# Shaping a nanobody against a DUF5071 protein

Our target is a DUF5071 domain-containing protein from Planctomycetia, and the sequence we use may be just one domain of it.

Target: MTIDDDLIIRSKFDCEKVDRLIQRGYPAVAAHIPNMFQWLQDMNWPVAKKLAPFLLSIGEPICPEIRRVFDGDDPIWKYWVIVVLLTQLPPELVQPFRPDLERLATSPTPAEQAELLDEAAADLLDQLDSAPN

Our binder is a nanobody, a single antibody domain of 119 residues, numbered straight along the chain.

Starting design: QVQLVESGGGLVQAGGSLRLSCTASGRLFVVESMAWFRQAPGKEREFLATVDAYKGRTYYMDSVKGRFTISRDKGKNTVYLQMDSLKPEDTAVYYCTAKSYFDNDVPYWGQGTQVTVSS

Predicted structure:
């Protein structure tokens, strides 16, 4: 699987390119998953609104990229990944992120708190603890 | 799909208060905003108030500003409309709406709850 230069998203408004990625589908677009994640940094972007449900439809193969976002230092990007991806994925796929969520909920940095990561993490932890087995 | 269920409507005397609630449920649904509308008999549907999920910003139409308060319970996907100082002209069917980050073009609608304000 290689990058197709014609499918690289370069504008928050280029929903036609997002439609082409979706039409091509997984696994054909697997190499583009990192590019698609870059466009989840603000869910008000039109491309983000279309990309999030598509990424969810892929499922477990997106989890390595979720890990990369959590290993980085962009609190806004982490906020949206929690709110639009982790809250919607099957609980079993979310469990590996529980230590990260617990740290965010109890020991956020000032930057993380300013971006509501502690609240988002706490809400997701409550969701996980309330899910039926 | 997403379902919205309103409750709390009823009959109240002028000057009284009611609190409406609306709970959204469904799969692949992340609330972007929730809002209240109403429709009186023979009139067009009227927007009243909205609240955003991100940081909780609110907006009210002038006709209800100061009398109605919209609020949201994040953990339950529930929106409330506290209606104070009710007037007979507030008599209408009240509808809850929700927009999802995933479905930009068309909001989801509830079935409505009747509010009747007697003189």
């Amino acid at each position: 699987m290689t990058i197709d230069d014609d499918l690289i998203i370069r504008s928050k408004f280029d929903c036609e390119k997002v439609d082409r990625l979706i039409q091509r589908g997984y696994p054909a677009v697997a190499a583009h998953i990192p590019n698609m994640f870059q466009w989840l940094q603000d869910m008000n972007w039109p491309v983000a609104k279309k990309l999030a449900p598509f990424l969810l439809s892929i499922g477990e193969p997106i989890c390595p990229e979720i890990r990369r976002v959590f290993d980085g230092d962009d609190p806004i990007w982490k906020y949206w990944v929690i709110v639009v991806l982790l809250t919607q994925l099957p609980p079993e796929l979310v469990q590996p992120f529980r230590p990260d969520l617990e740290r965010l909920a109890t020991s956020p940095t000032p930057a993380e708190q300013a971006e509501l990561l502690d609240e988002a993490a706490a809400d997701l932890l409550d969701q996980l603890d309330s899910a039926p087995n | 799909q997403v379902q919205l269920v309103e409750s709390g409507g009823g009959l109240v005397q002028a000057g009284g208060s009611l609190r409406l609630s609306c709970t959204a449920s469904g799969r692949l649904f992340v609330v972007e905003s929730m809002a209240w509308f109403r429709q009186a008999p023979g009139k067009e549907r009227e927007f009243l108030a909205t609240v955003d999920a991100y940081k909780g910003r609110t907006y009210y139409m002038d006709s209800v500003k100061g009398r109605f308060t919209i609020s949201r319970d994040k953990g339950k996907n529930t929106v409330y409309l506290q209606m104070d100082s009710l007037k007979p002209e507030d008599t209408a069917v009240y509808y809850c709406t929700a927009k999802s980050y995933f479905d930009n073009d068309v909001p989801y609608w509830g079935q409505g709850t009747q509010v009747t304000v007697s003189s």

Everything we will see, structures and outcomes alike, comes from prediction, with nothing measured at the bench.

The site is mostly helical. It offers a largely nonpolar surface, including Met43, Ala52, Pro53, Leu56, Tyr79, Trp80 and Val84, along with polar residues such as Lys49, Gln88 and Glu119.

The nanobody meets it with all three binding loops. In CDR1, Leu28 and Val30 lie by the target's Gln88, and Glu32 pairs with its Lys49. In CDR2, Tyr54 rests on the target's aromatic rings. CDR3 contributes Tyr101, Phe102 and Asn104, while the framework's Lys74 forms a salt bridge to the target's Glu119.

We compare each variant with the best design so far, which we call the template.

## F29Q and Y101H

We begin with F29Q in CDR1 and Y101H in CDR3, and the pair ranks worse than the starting design. Position 29 only grazes the target's Gln88 with either side chain, and His101 lies against the target's Met43 and Trp80 just as tyrosine does. A smaller, more polar ring may cover that greasy patch less well, but we cannot separate the two changes.

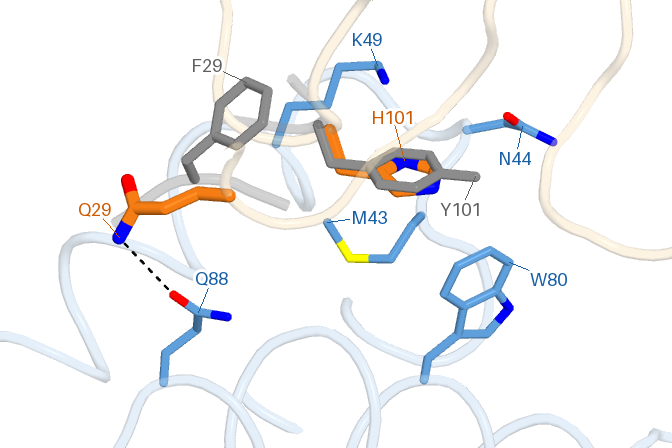
Y101H and F29Q near the target's Met43, Trp80 and Gln88, with old side chains in gray, new ones in orange and target residues in blue. Throughout, dashed lines are the polar contacts of just the one model drawn; only those that persist from model to model count as bonds in the text.

## F102W

With F102W, in CDR3, the nanobody is far less likely to bind, by the model. Phe102 sits against the target's Ala52, Pro53, Leu56 and Val84. Tryptophan keeps these neighbors and reaches Met43 too, so extra contact is no guarantee of a better fit. The double ring may be too bulky to settle here.

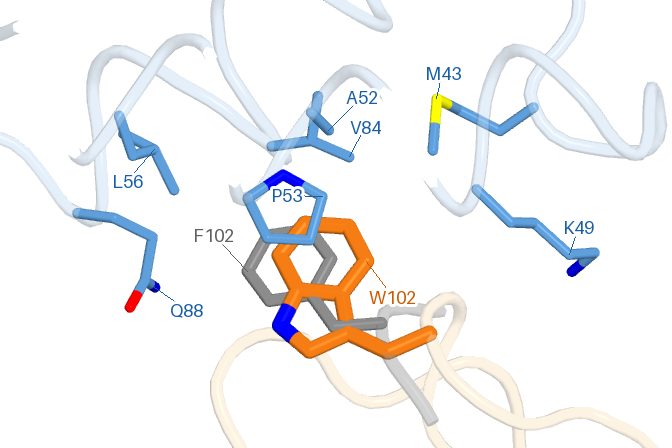
F102W among the target's Met43, Ala52, Pro53, Leu56 and Val84.

## F29L and V30K

Changing two CDR1 neighbors, F29L and V30K, is predicted to be very harmful. In the template, Phe29 is peripheral, while Val30 nestles against the target's Val84 and Gln88. The variant cannot be placed reliably on the target. A long, charged lysine beside a nonpolar valine is a plausible cause, though F29L may contribute.

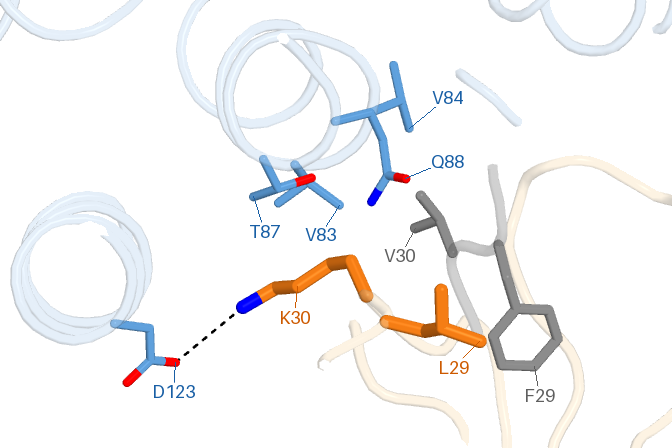
V30K and F29L with the target's Val83, Val84, Thr87 and Gln88.

## E32Y and N104W

E32Y in CDR1, together with N104W in CDR3, ranks far worse. Both original residues engage the target's Lys49, Glu32 through a salt bridge and Asn104 through a hydrogen bond. Now Tyr32 merely brushes the target's Asn44, and Trp104 leans on the lysine without bonding to it. Leaving that positive charge without its polar partners is probably costly.

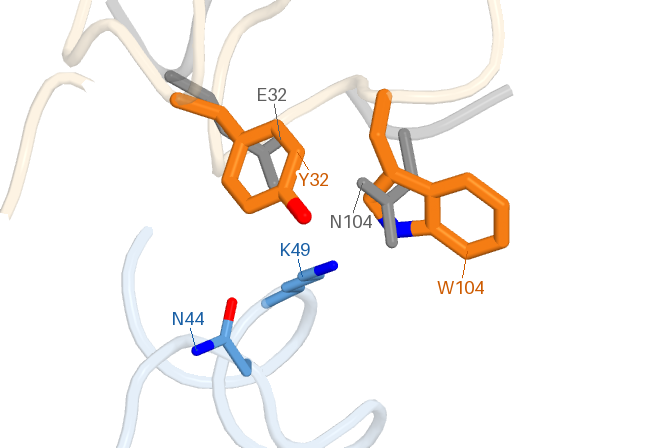
N104W and E32Y beside the target's Asn44 and Lys49.

## Y101I

Back in CDR3, Y101I ranks worse. Isoleucine retains tyrosine's contacts with the target's Met43 and Trp80, adds Val84, and makes a backbone hydrogen bond to Lys49. Those gains do not explain the drop. Perhaps tyrosine's broad, flat ring suits methionine and tryptophan better than a branched chain does.

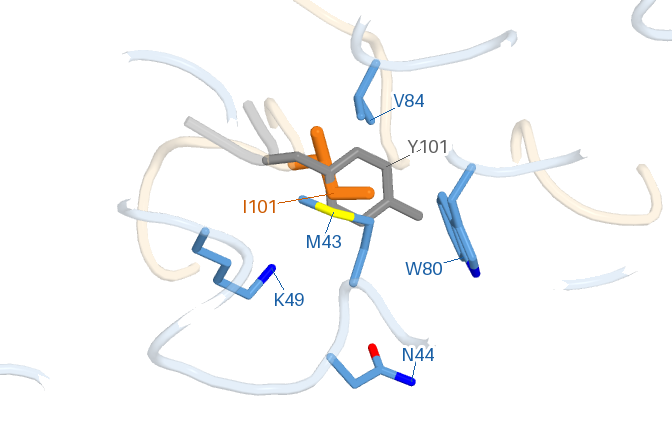
Y101I with the target's Met43, Lys49, Trp80 and Val84.

## N104T

The CDR3 change N104T is predicted to be harmless, with no real gain, so we keep asparagine. Threonine still touches the target's Lys49 but gives up the hydrogen bond. That bond seems dispensable while Glu32 is present, which casts suspicion on the lost salt bridge, or on tryptophan's bulk, in the earlier pair.

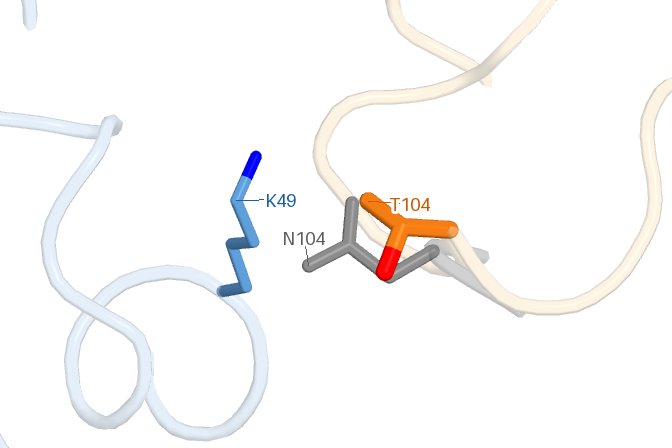
N104T next to the target's Lys49.

## V30W

V30W, in CDR1, leaves the nanobody much less likely to bind, by the model. Where valine fits against the target's Val84 and Gln88, tryptophan yields no dependable binding arrangement. With only one change made, we can pin this on position 30, and we infer that there is too little room against the helix.

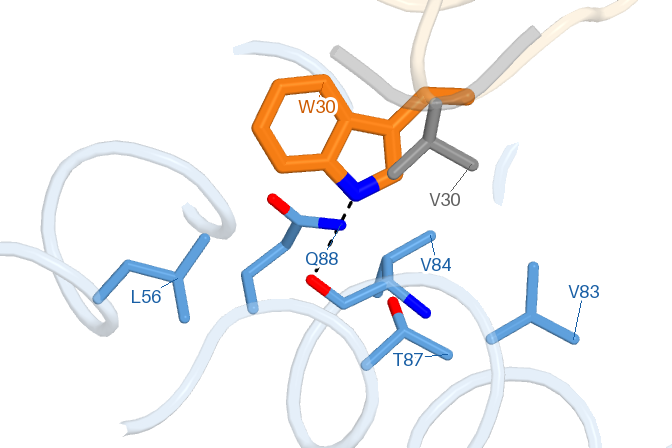
V30W with the target's Val83, Val84, Thr87 and Gln88.

## V30L

At the same position, V30L ranks worse. Leucine stays on the target's Val84 and picks up Val83, but loses valine's contact with Gln88. Both side chains are hydrophobic, so shape probably matters: leucine is longer and branches farther from the backbone.

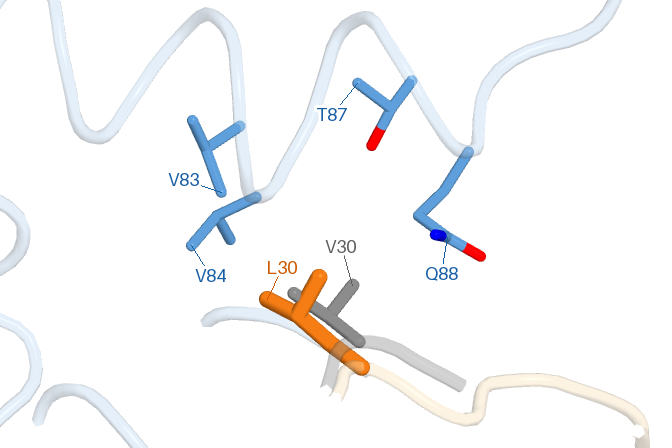
V30L against the target's Val83, Val84 and Gln88.

## L28W

L28W, also in CDR1, ranks about level with the template and is not carried forward. Leu28 hydrogen-bonds through its backbone to the target's Gln88, whereas tryptophan lies against the target's Leu56 and Ser57. One interaction may offset the other, and this spot apparently has room for a large ring.

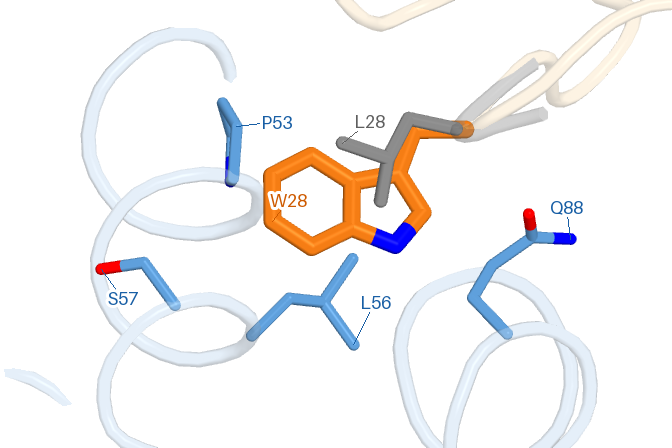
L28W near the target's Leu56, Ser57 and Gln88.

## Y54F and K55F

Turning to CDR2, the pair Y54F and K55F is predicted to be harmful. Phe54 rests on the target's Tyr79 and Trp80 as tyrosine does. Lys55 skims the target's Leu116, but Phe55 finds no lasting partner. We remove both a hydroxyl and a positive charge near the target's Glu115, and either loss could matter.

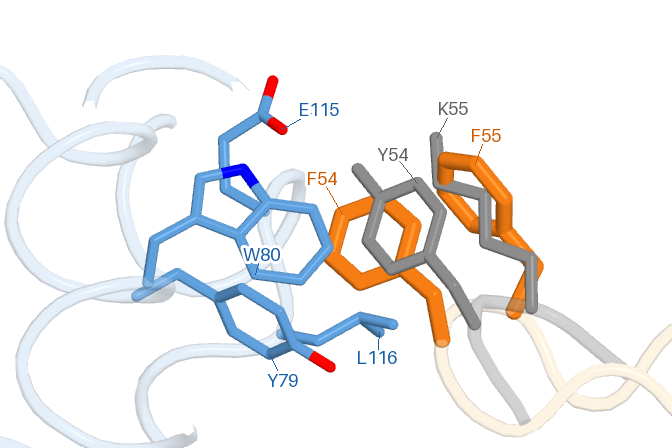
Y54F and K55F with the target's Tyr79, Trp80, Glu115 and Leu116.

## Y54W and F102G

When Y54W in CDR2 accompanies F102G in CDR3, the design ranks far worse. Trp54 stays on the target's Tyr79 and Trp80. Glycine, however, gives up phenylalanine's hydrophobic packing and only just reaches the target's Lys49 and Pro53.

Elsewhere, Phe29 settles onto the target's Leu56 and Gln88, and Tyr101 onto its Lys49, without making up the difference. The missing side chain and a floppier CDR3 are likely explanations, although Trp54 may share the blame.

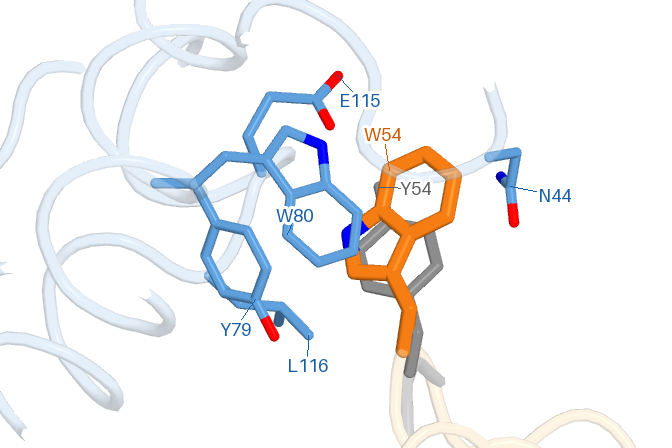
Y54W beside the target's Tyr79 and Trp80.

## V30Y

The model finds the CDR1 change V30Y much less likely to bind. Valine's snug contact with the target's Val84 and Gln88 gives way to a complex too uncertain to interpret. As with tryptophan, we suspect the ring is too large.

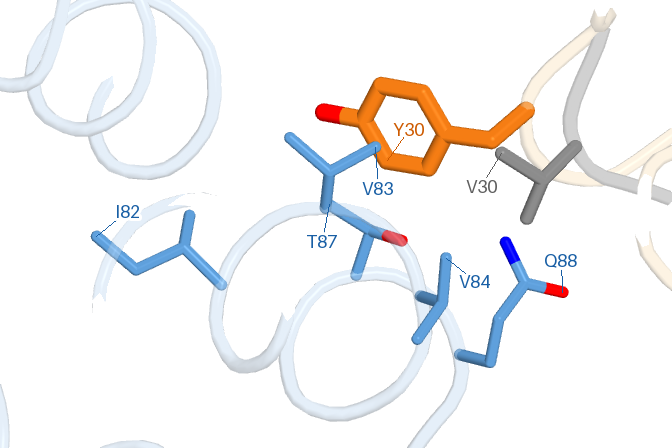
V30Y laid onto the template's pose, by the target's Val83, Val84, Thr87 and Gln88.

## Y54R and K55Y

In CDR2, Y54R with K55Y ranks better, and this becomes our template. Arginine keeps tyrosine's contact with the target's Tyr79 and lets go of Trp80. In exchange, it forms a salt bridge with the target's Glu115 and a hydrogen bond to that residue's backbone. The chemistry suits the spot, since arginine can lie along a ring while its charged tip reaches an acid.

Meanwhile, Tyr55 sits against the target's Leu116, which lysine hardly reaches, and Tyr101 gains a backbone hydrogen bond to the target's Lys49. This variant alone cannot tell us which change deserves the credit.

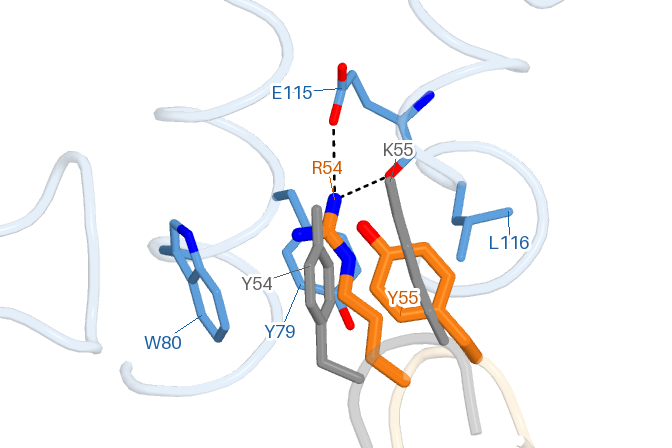
Y54R and K55Y with the target's Tyr79, Trp80, Glu115 and Leu116.

## V30F and Y55F

On the new template, V30F in CDR1 and Y55F in CDR2 are together predicted to be very harmful. Before the changes, Val30 contacts the target's Val83, Val84 and Gln88, and Tyr55 its Leu116. Afterward, no trustworthy arrangement emerges. This echoes the other rings at position 30, though losing Tyr55's hydroxyl may also count.

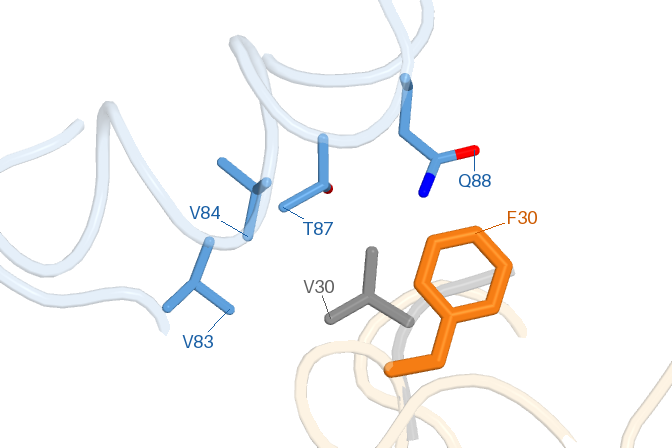
V30F with the target's Val83, Val84, Thr87 and Gln88.

## R54Y

R54Y restores the original CDR2 tyrosine while keeping Tyr55, and it ranks worse. The ring returns to the target's Tyr79 and Trp80, but the bonds to Glu115 disappear, as does Tyr101's backbone bond to the target's Lys49. This isolates arginine as a contributor, probably through its pairing with Glu115, so Arg54 stays.

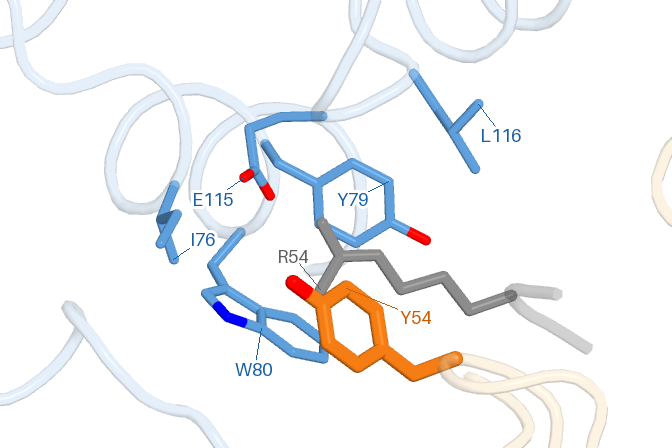
R54Y near the target's Tyr79, Trp80 and Glu115.

## F102L

With F102L in CDR3, the nanobody is more likely to bind, by the model, and we carry the change forward. In the template, Phe102 spans the target's Met43, Ala52, Pro53, Leu56, Val84 and Gln88. Leucine keeps only Pro53. Tyr101 loses its backbone bond to the target's Lys49, while the framework's Lys74 gains a salt bridge with the target's Asp123.

The local contacts do not explain the improvement. Possibly a smaller hydrophobic side chain lets the whole nanobody seat more comfortably.

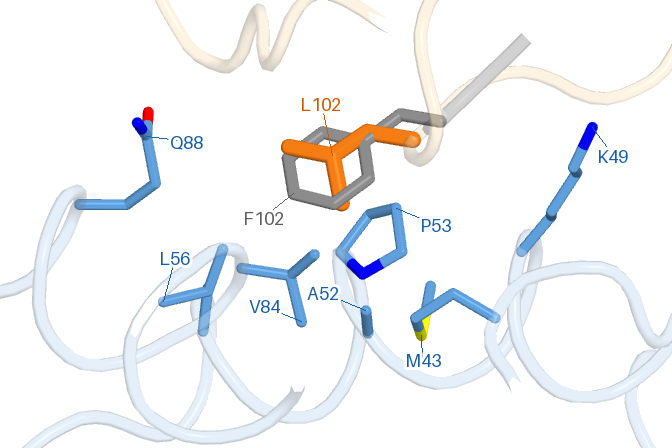
F102L with the target's Met43, Ala52, Pro53, Leu56, Val84 and Gln88.

## The resulting design

The best design overall carries Y54R, K55Y and F102L. It ranks better than the start, and its interface is predicted with confidence.

Final design: QVQLVESGGGLVQAGGSLRLSCTASGRLFVVESMAWFRQAPGKEREFLATVDARYGRTYYMDSVKGRFTISRDKGKNTVYLQMDSLKPEDTAVYYCTAKSYLDNDVPYWGQGTQVTVSS

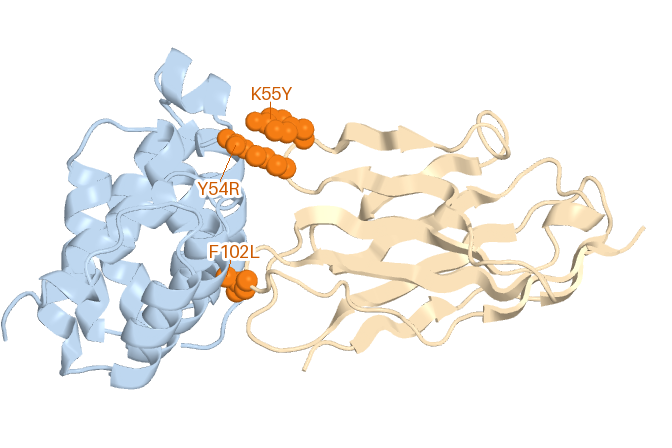
The whole final complex, with the target in pale blue, the nanobody in pale orange and the changed side chains as orange spheres.

## What this target wants

In CDR1, the predictions favor a small, branched valine at position 30, against the target's Val83, Val84 and Gln88. They also support keeping Glu32 opposite the target's Lys49, though we never change it alone.

In CDR2, they favor arginine at 54, linking the target's Tyr79 and Glu115. Tyr55 accompanies it on the target's Leu116, with its own contribution unresolved.

In CDR3, they favor tyrosine at 101 over the target's Met43 and Trp80, and a medium-sized hydrophobic residue, leucine, at 102 on its Pro53. There is some latitude at 104, which accepts threonine, and at CDR1's position 28, which accepts tryptophan.

The predictions advise against anything larger than valine at 30, against tryptophan and probably glycine at 102, and against replacing both partners of the target's Lys49 with aromatic rings. On this surface, they favor matching size and charge over simply adding contact.